# Side-chain changes in a nanobody designed against a Spo0A domain protein

Target, a sporulation initiation factor Spo0A C-terminal domain-containing protein from Eubacteriales: MPLKDIILLIQSVSGHPCHKSYYHLALAVYYCCDFQIYHGFCLDRQIYPLISDETELPVKSISRSISRAVCDCWDYGNRKKLDQIASRHLTEKPTPKEFIVYLCSYLMGFSADLMI

Starting binder, a 126-residue nanobody (VHH): QVQLVETGGGLVQPGGSLRLSCTASGFTEPHYPMRWVRQAPGKGLEWLSGIRKDSSHVTYADSVKGRFTISRDNAKNTLYLQMNSLQPDDTAVYFCAAIVRPSRLYNHYYDIRIYWGQGTQVTVSS

Backbone model:
């Protein structure tokens, strides 16, 4: 999955699309799709270290950055588009793991229910 | 075609050592960042170590720091992982990866492409 296509999808749901946090989120989705890691994975052991290594930022900083992107999408973003991506009506803010899985499953054409 | 081939895996006793190699071919870029990642039986992928294209900076996961050493020989397009003090929980398939940045997107952000090897099995048992 090209990173450019992931960034475009994230921009369609984001409140502040040029923020650095969305680049980190896009990388997380990229690695999740590339590894096909949907169930039983740990973000801070499997995905965030790859981003940390590439960006030279601590894993904690990557985690906080992605959490902020999820909050921005929830608080200021396109809720209708977010529901479409999740293939359900969301009643509460998704966790970073859930959001990454929703984005990855949407891009690959799978149901999030089959992957969560 | 782009190819990464890992070698040097095998069976080793606890406390033993192995040296893994990963030879890269078919890349249009002369040098690129590289990584080692492993997958233990019934577990997910675990990042172990990364090295910049010029060897100026290396990074390690806490689980292998002090025991594993990453290095590269750019003249041979080969990445190495020296693994010392191996224990049974180091048993895994070990993969190398190369990260290529084919184009700039915007600001200081780049598109990426990751190439994976097929992996080499390391088994640590008595």
């Amino acid at each position: 999955m090209p990173l450019k296509d992931i960034i475009l999808l994230i921009q369609s749901v984001s409140g502040h699309p040029c923020h650095k946090s969305y680049y980190h989120l896009a990388l997380a989705v990229y690695y999740c799709c590339d590894f096909q890691i949907y169930h039983g994975f740990c973000l801070d052991r499997q995905i965030y270290p790859l981003i940390s290594d590439e960006t030279e930022l601590p894993v904690k900083s990557i985690s906080r950055s992605i959490s902020r992107a999820v909050c921005d999408c929830w608080d200021y973003g396109n809720r209708k588009k977010l529901d479409q991506i999740a293939s359900r009506h969301l009643t509460e803010k998704p966790t970073p793991k859930e959001f990454i899985v929703y984005l990855c499953s949407y891009l690959m054409g799978f149901s999030a229910d089959l992957m969560i | 075609q782009v190819q990464l081939v890992e070698t040097g895996g095998g069976l080793v006793q606890p406390g033993g050592s192995l040296r893994l190699s990963c030879t890269a071919s078919g890349f249009t870029e002369p040098h690129y960042p590289m990584r080692w990642v492993r997958q233990a039986p019934g577990k997910g992928l675990e990042w172990l170590s990364g090295i910049r294209k010029d060897s100026s900076h290396v990074t390690y996961a806490d689980s292998v720091k002090g025991r594993f050493t990453i290095s590269r020989d750019n003249a041979k397009n080969t990445l190495y992982l020296q693994m010392n003090s191996l224990q049974p929980d180091d048993t895994a398939v070990y993969f190398c990866a190369a990260i290529v940045r084919p184009s700039r997107l915007y600001n200081h952000y780049y598109d990426i492409r990751i190439y994976w090897g097929q992996g080499t099995q390391v088994t640590v048992s008595s």

The target site was largely helical. It combined nonpolar and aromatic residues, including Tyr23, Leu27, Tyr30, Tyr31, Phe35, Pro49 and Leu50, with the acids Asp34, Asp53, Glu54 and Glu56 and basic residues such as Lys4 and Lys20.

All structures and binding outcomes were computed, not measured. Numbering is sequential along each chain and follows no antibody scheme. At each step, a script changed the best binder so far, termed the parent.

## 1. Ile114Val

Ile114 lay in the binder's CDR3 and had no assignable contacts, because the starting design could not be placed reliably on the target. The prediction for Ile114Val was that binding went up, and the variant became the parent.

Val114 packed against target Tyr30 and Tyr31, and its backbone hydrogen-bonded to Tyr30. Valine is one carbon smaller than isoleucine, which may have let the loop settle against these rings.

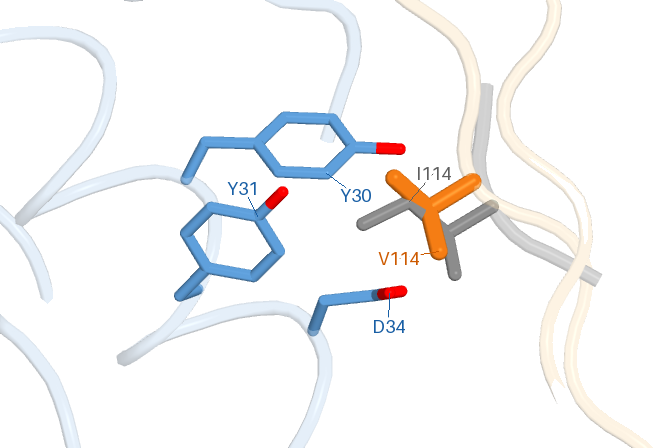
Ile114Val near target Tyr30, Tyr31 and Asp34, with the old side chain gray, the new one orange and target residues blue. Here and below, any dashes link polar atoms that lie close in one sampled model; the description keeps to bonds found in a majority of the models.

## 2. Arg35Met/Tyr106Val

Arg35 in CDR1 formed salt bridges with target Asp53 and Glu54, hydrogen-bonded to Tyr31 and lay against Leu50. Tyr106 in CDR3 grazed target Cys18. With Arg35Met/Tyr106Val, predicted binding came out far weaker than for the parent, which was kept.

No reliable complex emerged. Methionine cannot form salt bridges, a likely cause, although the two changes were not separated.

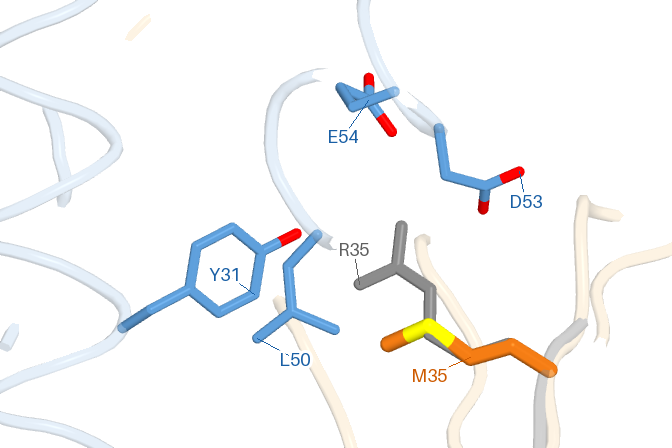
Arg35Met overlaid on the parent's pose, with target Tyr31, Leu50, Asp53 and Glu54.

## 3. Tyr110Met/Asp111Trp

In CDR3, the Tyr110 backbone hydrogen-bonded to target Tyr23, while Asp111 brushed target Leu3 and Lys4. Tyr110Met/Asp111Trp made modelled binding much weaker and was discarded.

The binder's placement became uncertain. A backbone bond needs no particular side chain, so altered loop shape or the bulk of tryptophan may have been responsible.

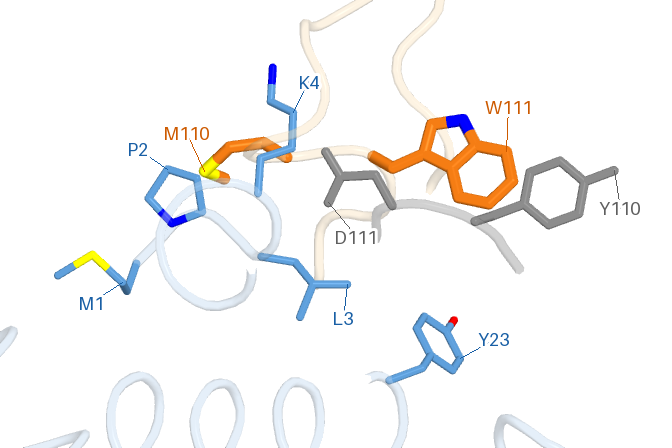
Tyr110Met/Asp111Trp overlaid on the parent's pose, with target Leu3, Lys4 and Tyr23.

## 4. Gly50Lys/Ile99Lys

Gly50 in CDR2 and Ile99 in CDR3 made marginal contact with target Asp53 and Glu54, respectively. For Gly50Lys/Ile99Lys, predicted binding went down sharply, and the parent stood.

The variant had no dependable pose. Although lysine complements acids in charge, there may have been too little room for these long side chains.

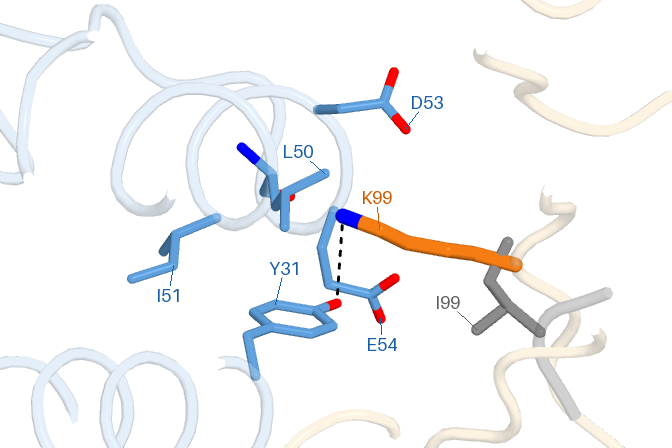
Ile99Lys with target Tyr31, Leu50, Asp53 and Glu54.

## 5. Ile99Val/Tyr106Thr

Binder Ile99 and Tyr106 only skimmed target Glu54 and Cys18, respectively. The expected effect of Ile99Val/Tyr106Thr on affinity was strongly detrimental, and neither change was kept.

The binder lost its defined position, which such light contacts did not explain.

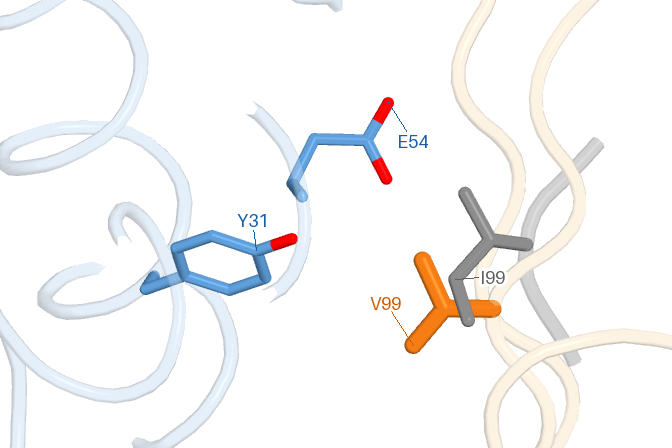
Ile99Val with target Tyr31 and Glu54.

## 6. Arg52Trp/Thr59Ile

In CDR2, Arg52 lay against target Glu56 in a salt bridge, and Thr59 hydrogen-bonded to target Asp53. The call for Arg52Trp/Thr59Ile was a large fall in predicted binding, so the parent remained.

No credible pose was found. The pair removed a positive charge and a hydroxyl, probably depriving both acids of partners.

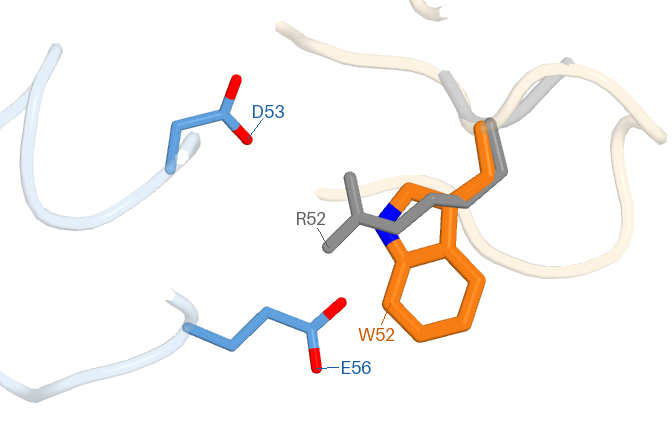
Arg52Trp overlaid on the parent's pose, with target Asp53 and Glu56.

## 7. Arg52Glu/Asp111Phe

Binder Arg52 paired with target Glu56, whereas binder Asp111 scarcely reached target Leu3 and Lys4. With Arg52Glu/Asp111Phe, computed binding came out far below that of the parent, which was retained.

The complex could not be modelled confidently. Glutamate would be expected to repel target Glu56, though the phenylalanine may also have contributed.

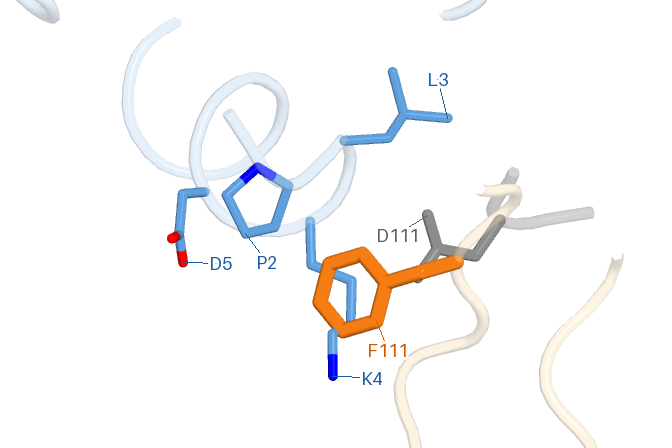
Asp111Phe overlaid on the parent's pose, with target Pro2, Leu3, Lys4 and Asp5.

## 8. Ile99Lys/Asp111Gln

Binder Ile99 lightly touched target Glu54, as binder Asp111 did target Leu3 and Lys4. Ile99Lys/Asp111Gln made predicted binding much weaker and was dropped.

As in step 4, a variant carrying Lys99 lacked a reliable pose. This suggested a poor fit for lysine there, although it was not tested alone.

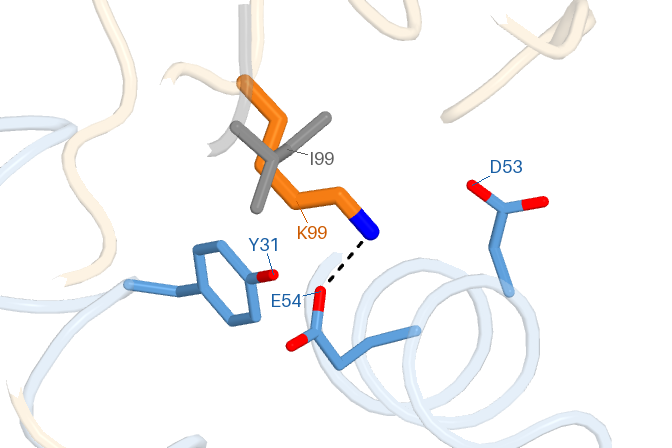
Ile99Lys with target Tyr31, Asp53 and Glu54.

## 9. Arg35Tyr

Binder Arg35 bridged target Asp53 and Glu54 and also contacted Tyr31 and Leu50. For Arg35Tyr, modelled binding went down steeply, leaving the parent in place.

This change alone abolished the defined pose. Tyrosine can donate a hydrogen bond, but its rigid, neutral ring presumably could not replace a flexible cation between two carboxylates.

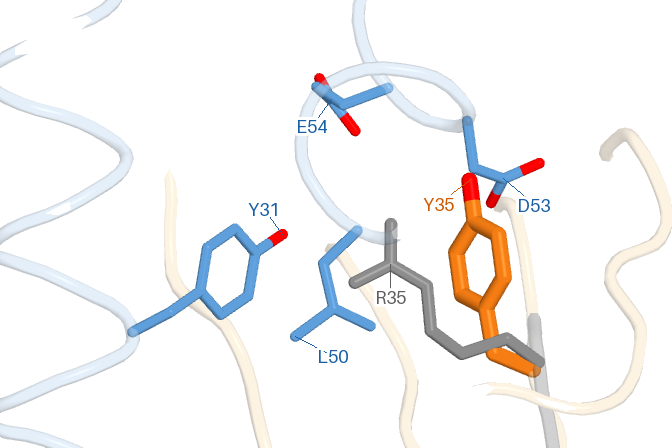
Arg35Tyr overlaid on the parent's pose, with target Tyr31, Leu50, Asp53 and Glu54.

## 10. Thr59Ile/Arg101Tyr

Binder Thr59 hydrogen-bonded to target Asp53, and Arg101 in CDR3 grazed target Glu54. The predicted effect of Thr59Ile/Arg101Tyr on affinity was highly detrimental, and the pair was set aside.

No placement was trustworthy. Loss of the hydroxyl, reduced positive charge near the acids, or both could account for this.

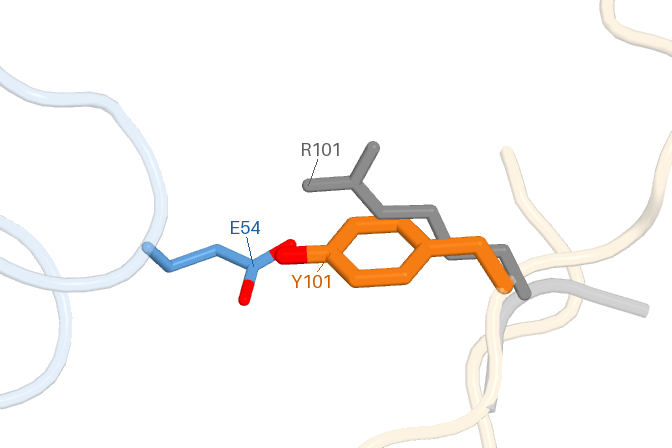
Arg101Tyr overlaid on the parent's pose, with target Glu54.

## 11. Arg35Lys/Tyr109Phe

Binder Arg35 engaged target Tyr31, Leu50, Asp53 and Glu54, while Tyr109 in CDR3 rested on target Lys20 and Tyr23. The prediction for Arg35Lys/Tyr109Phe was that binding fell greatly, and the parent was kept.

Both changes were conservative, yet the pose became uncertain. Arginine's branched guanidinium group or tyrosine's hydroxyl may have mattered.

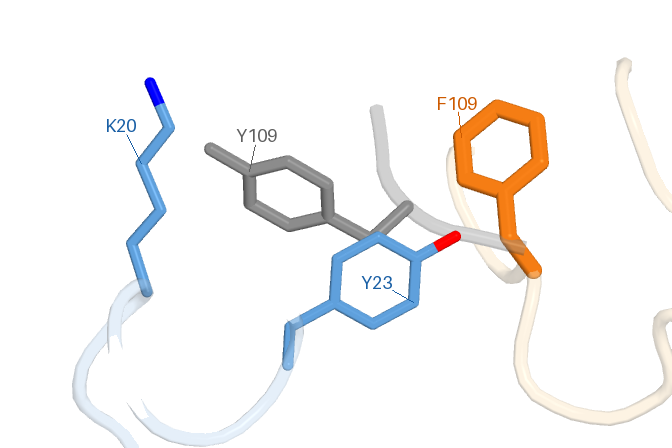
Tyr109Phe overlaid on the parent's pose, with target Lys20 and Tyr23.

## 12. Pro33Leu/Lys53Val

Neither Pro33 in CDR1 nor Lys53 in CDR2 touched the target consistently. With Pro33Leu/Lys53Val, predicted binding came out stronger than for the parent, and both changes were carried forward.

Leu33 packed against target Asp53 and Glu54, and binder framework Trp47 gained a hydrogen bond to Asp53. Binder Val53 made no lasting contact. Leucine's longer reach offered a plausible explanation, but its contribution was not isolated.

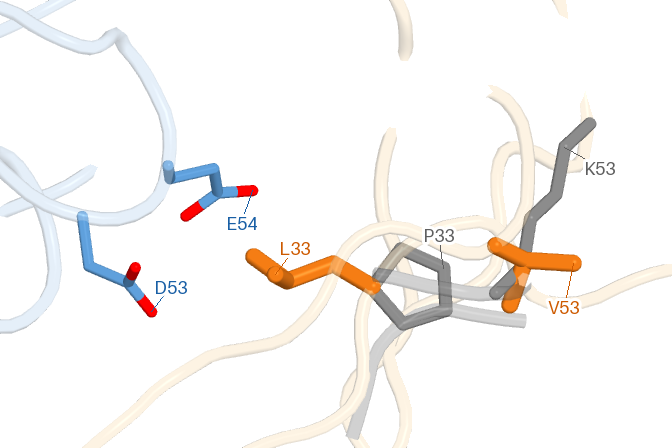
Pro33Leu/Lys53Val with target Asp53 and Glu54.

## 13. His31Ile/Ile99Thr

His31 in CDR1 had no persistent target contact, and binder Ile99 brushed target Glu54. His31Ile/Ile99Thr made modelled binding stronger, and this variant became the parent.

Ile31 still lacked steady contact, and Thr99 only grazed the same acid. Binder Arg35 shifted its packing from target Leu50 to Asp53. A smaller, polar residue at position 99 may have suited the charged surroundings, but the contacts did not clearly explain the gain.

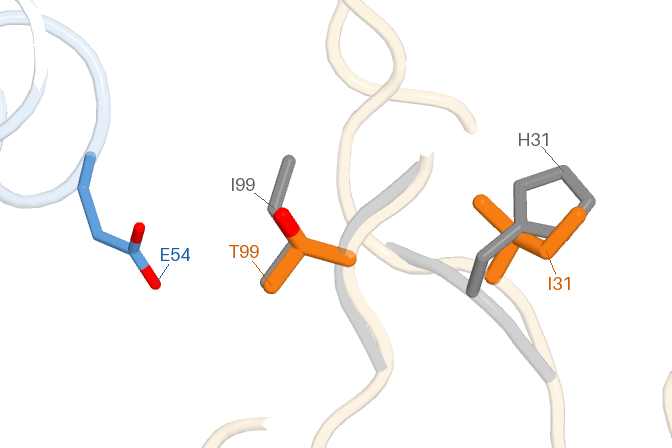
His31Ile/Ile99Thr with target Glu54.

## 14. Ile112Leu

Ile112 in CDR3 nestled against target Leu27, Tyr30 and Glu54. For Ile112Leu, computed binding went down sharply, so isoleucine was retained.

Leu112 lost those contacts and lay against target Leu3 instead. Because the two residues are isomers, the fit probably depended on where the side chain branched, beyond hydrophobicity alone.

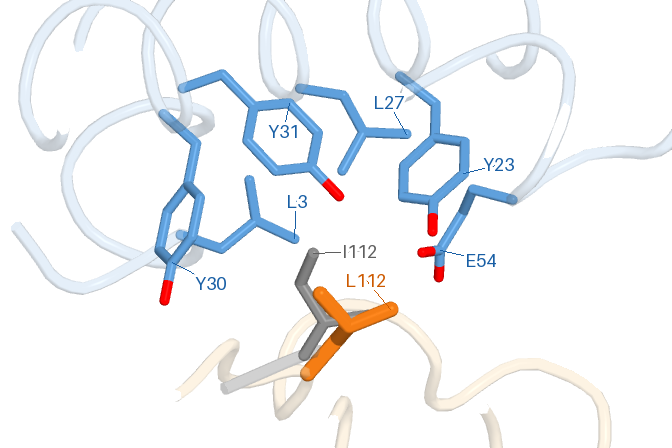
Ile112Leu with target Leu3, Leu27, Tyr30 and Glu54.

## 15. Asp111Trp/Val114Arg

Binder Asp111 skimmed target Leu3 and Lys4. Binder Val114 sat against target Tyr30 and Tyr31, with a backbone bond to Tyr30. The expected effect of Asp111Trp/Val114Arg on affinity was severely detrimental, and the parent stood.

No reliable complex remained. Arginine was plausibly too large where valine had outperformed isoleucine, although Trp111 had also accompanied the loss in step 3.

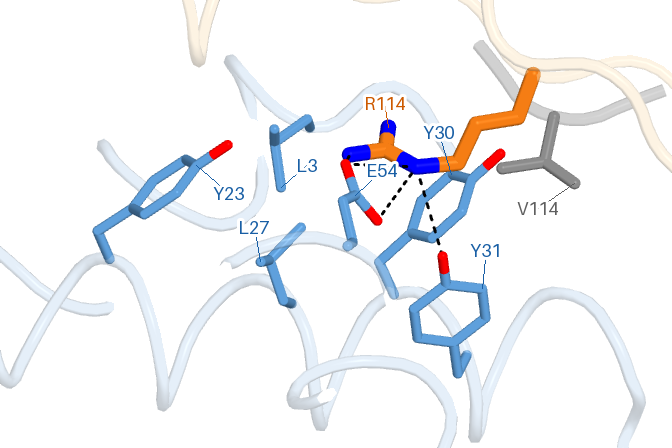
Val114Arg with target Leu27, Tyr30, Tyr31 and Glu54.

## 16. Thr59Glu/Asp111Arg

Binder Thr59 hydrogen-bonded to target Asp53, while binder Asp111 lay at the fringe, by target Leu3 and Lys4. The call for Thr59Glu/Asp111Arg was a steep drop in predicted binding, and the pair was discarded.

The binder could not be placed with confidence. Glu59 may have repelled target Asp53. However, every variant replacing Asp111 fared badly, always with a second change, so a role in shaping CDR3 remained possible.

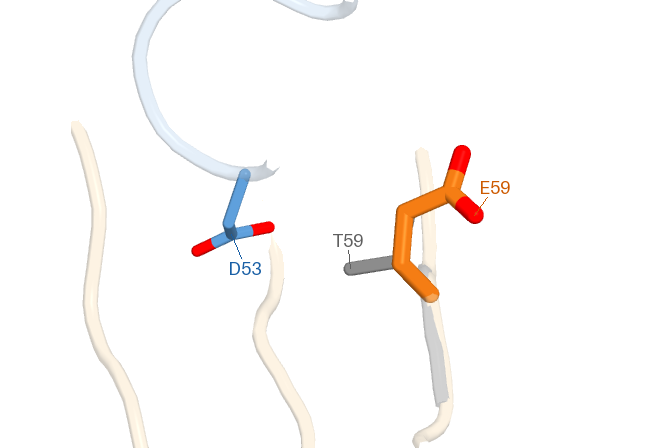
Thr59Glu overlaid on the parent's pose, with target Asp53.

## 17. Arg35Lys

Binder Arg35 formed salt bridges with target Asp53 and Glu54, packed against Asp53, and hydrogen-bonded to Tyr31 and the Leu50 backbone. With Arg35Lys, predicted binding came out weaker than for the parent, which was kept.

Lys35 preserved the salt bridges and the Tyr31 bond but lost the backbone bond and the packing. Binder Thr99 gained a hydrogen bond and packing with target Glu54, and binder Leu105 met target Lys4, without offsetting the loss. Charge thus appeared to supply only part of arginine's contribution.

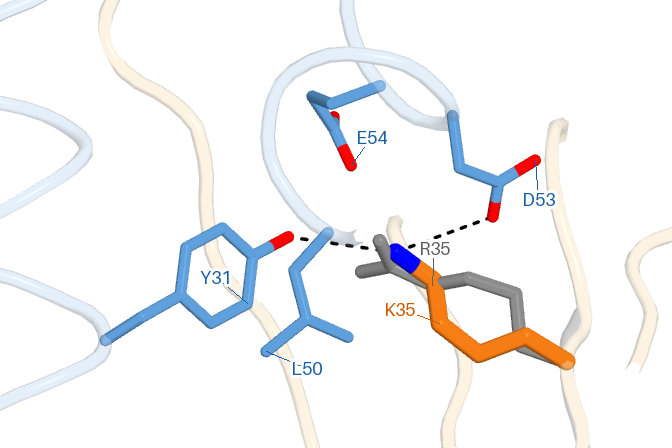
Arg35Lys with target Tyr31, Leu50, Asp53 and Glu54.

## Final design and target preferences

The best design arose in step 13 and carried His31Ile/Pro33Leu/Lys53Val/Ile99Thr/Ile114Val: QVQLVETGGGLVQPGGSLRLSCTASGFTEPIYLMRWVRQAPGKGLEWLSGIRVDSSHVTYADSVKGRFTISRDNAKNTLYLQMNSLQPDDTAVYFCAATVRPSRLYNHYYDIRVYWGQGTQVTVSS

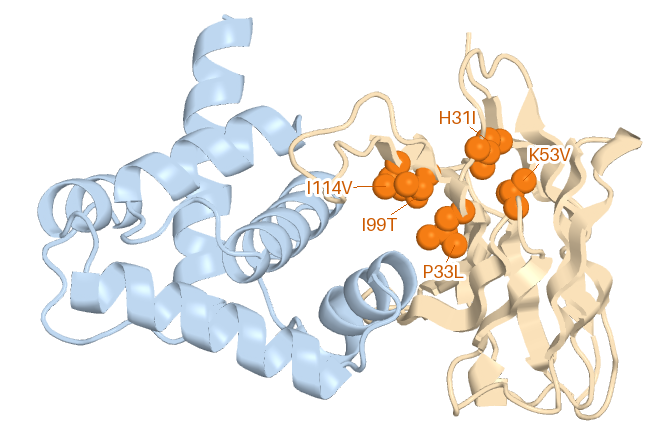
The final complex, with the target pale blue, the binder pale orange and side chains differing from the start as orange spheres.

Its predicted binding was far better than that of the start, and its interface was modelled with moderate confidence.

At target Asp53, Glu54 and Glu56, the predictions favored arginines at binder positions 35 and 52, supported by the hydrogen-bond donors Trp47 and Thr59 and by packing from Leu33. Against target Leu27, Tyr30 and Tyr31, they favored the binder's β-branched, nonpolar Ile112 and Val114. Binder Tyr109 and the Tyr110 backbone engaged target Tyr23. Framework Leu45 and Trp116 covered target Phe35, and Trp116 also hydrogen-bonded to target Asp34.

Single changes argued against replacing binder Arg35, even with lysine, and against leucine at 112 or isoleucine at 114. Less conclusively, paired changes disfavored acidic or nonpolar residues at 52 and 59, lysine at 50 or 99, arginine at 114, and replacement of Tyr106 or Asp111. Overall, the predictions favored precisely placed arginines beside closely fitting nonpolar side chains over simply adding charge or bulk.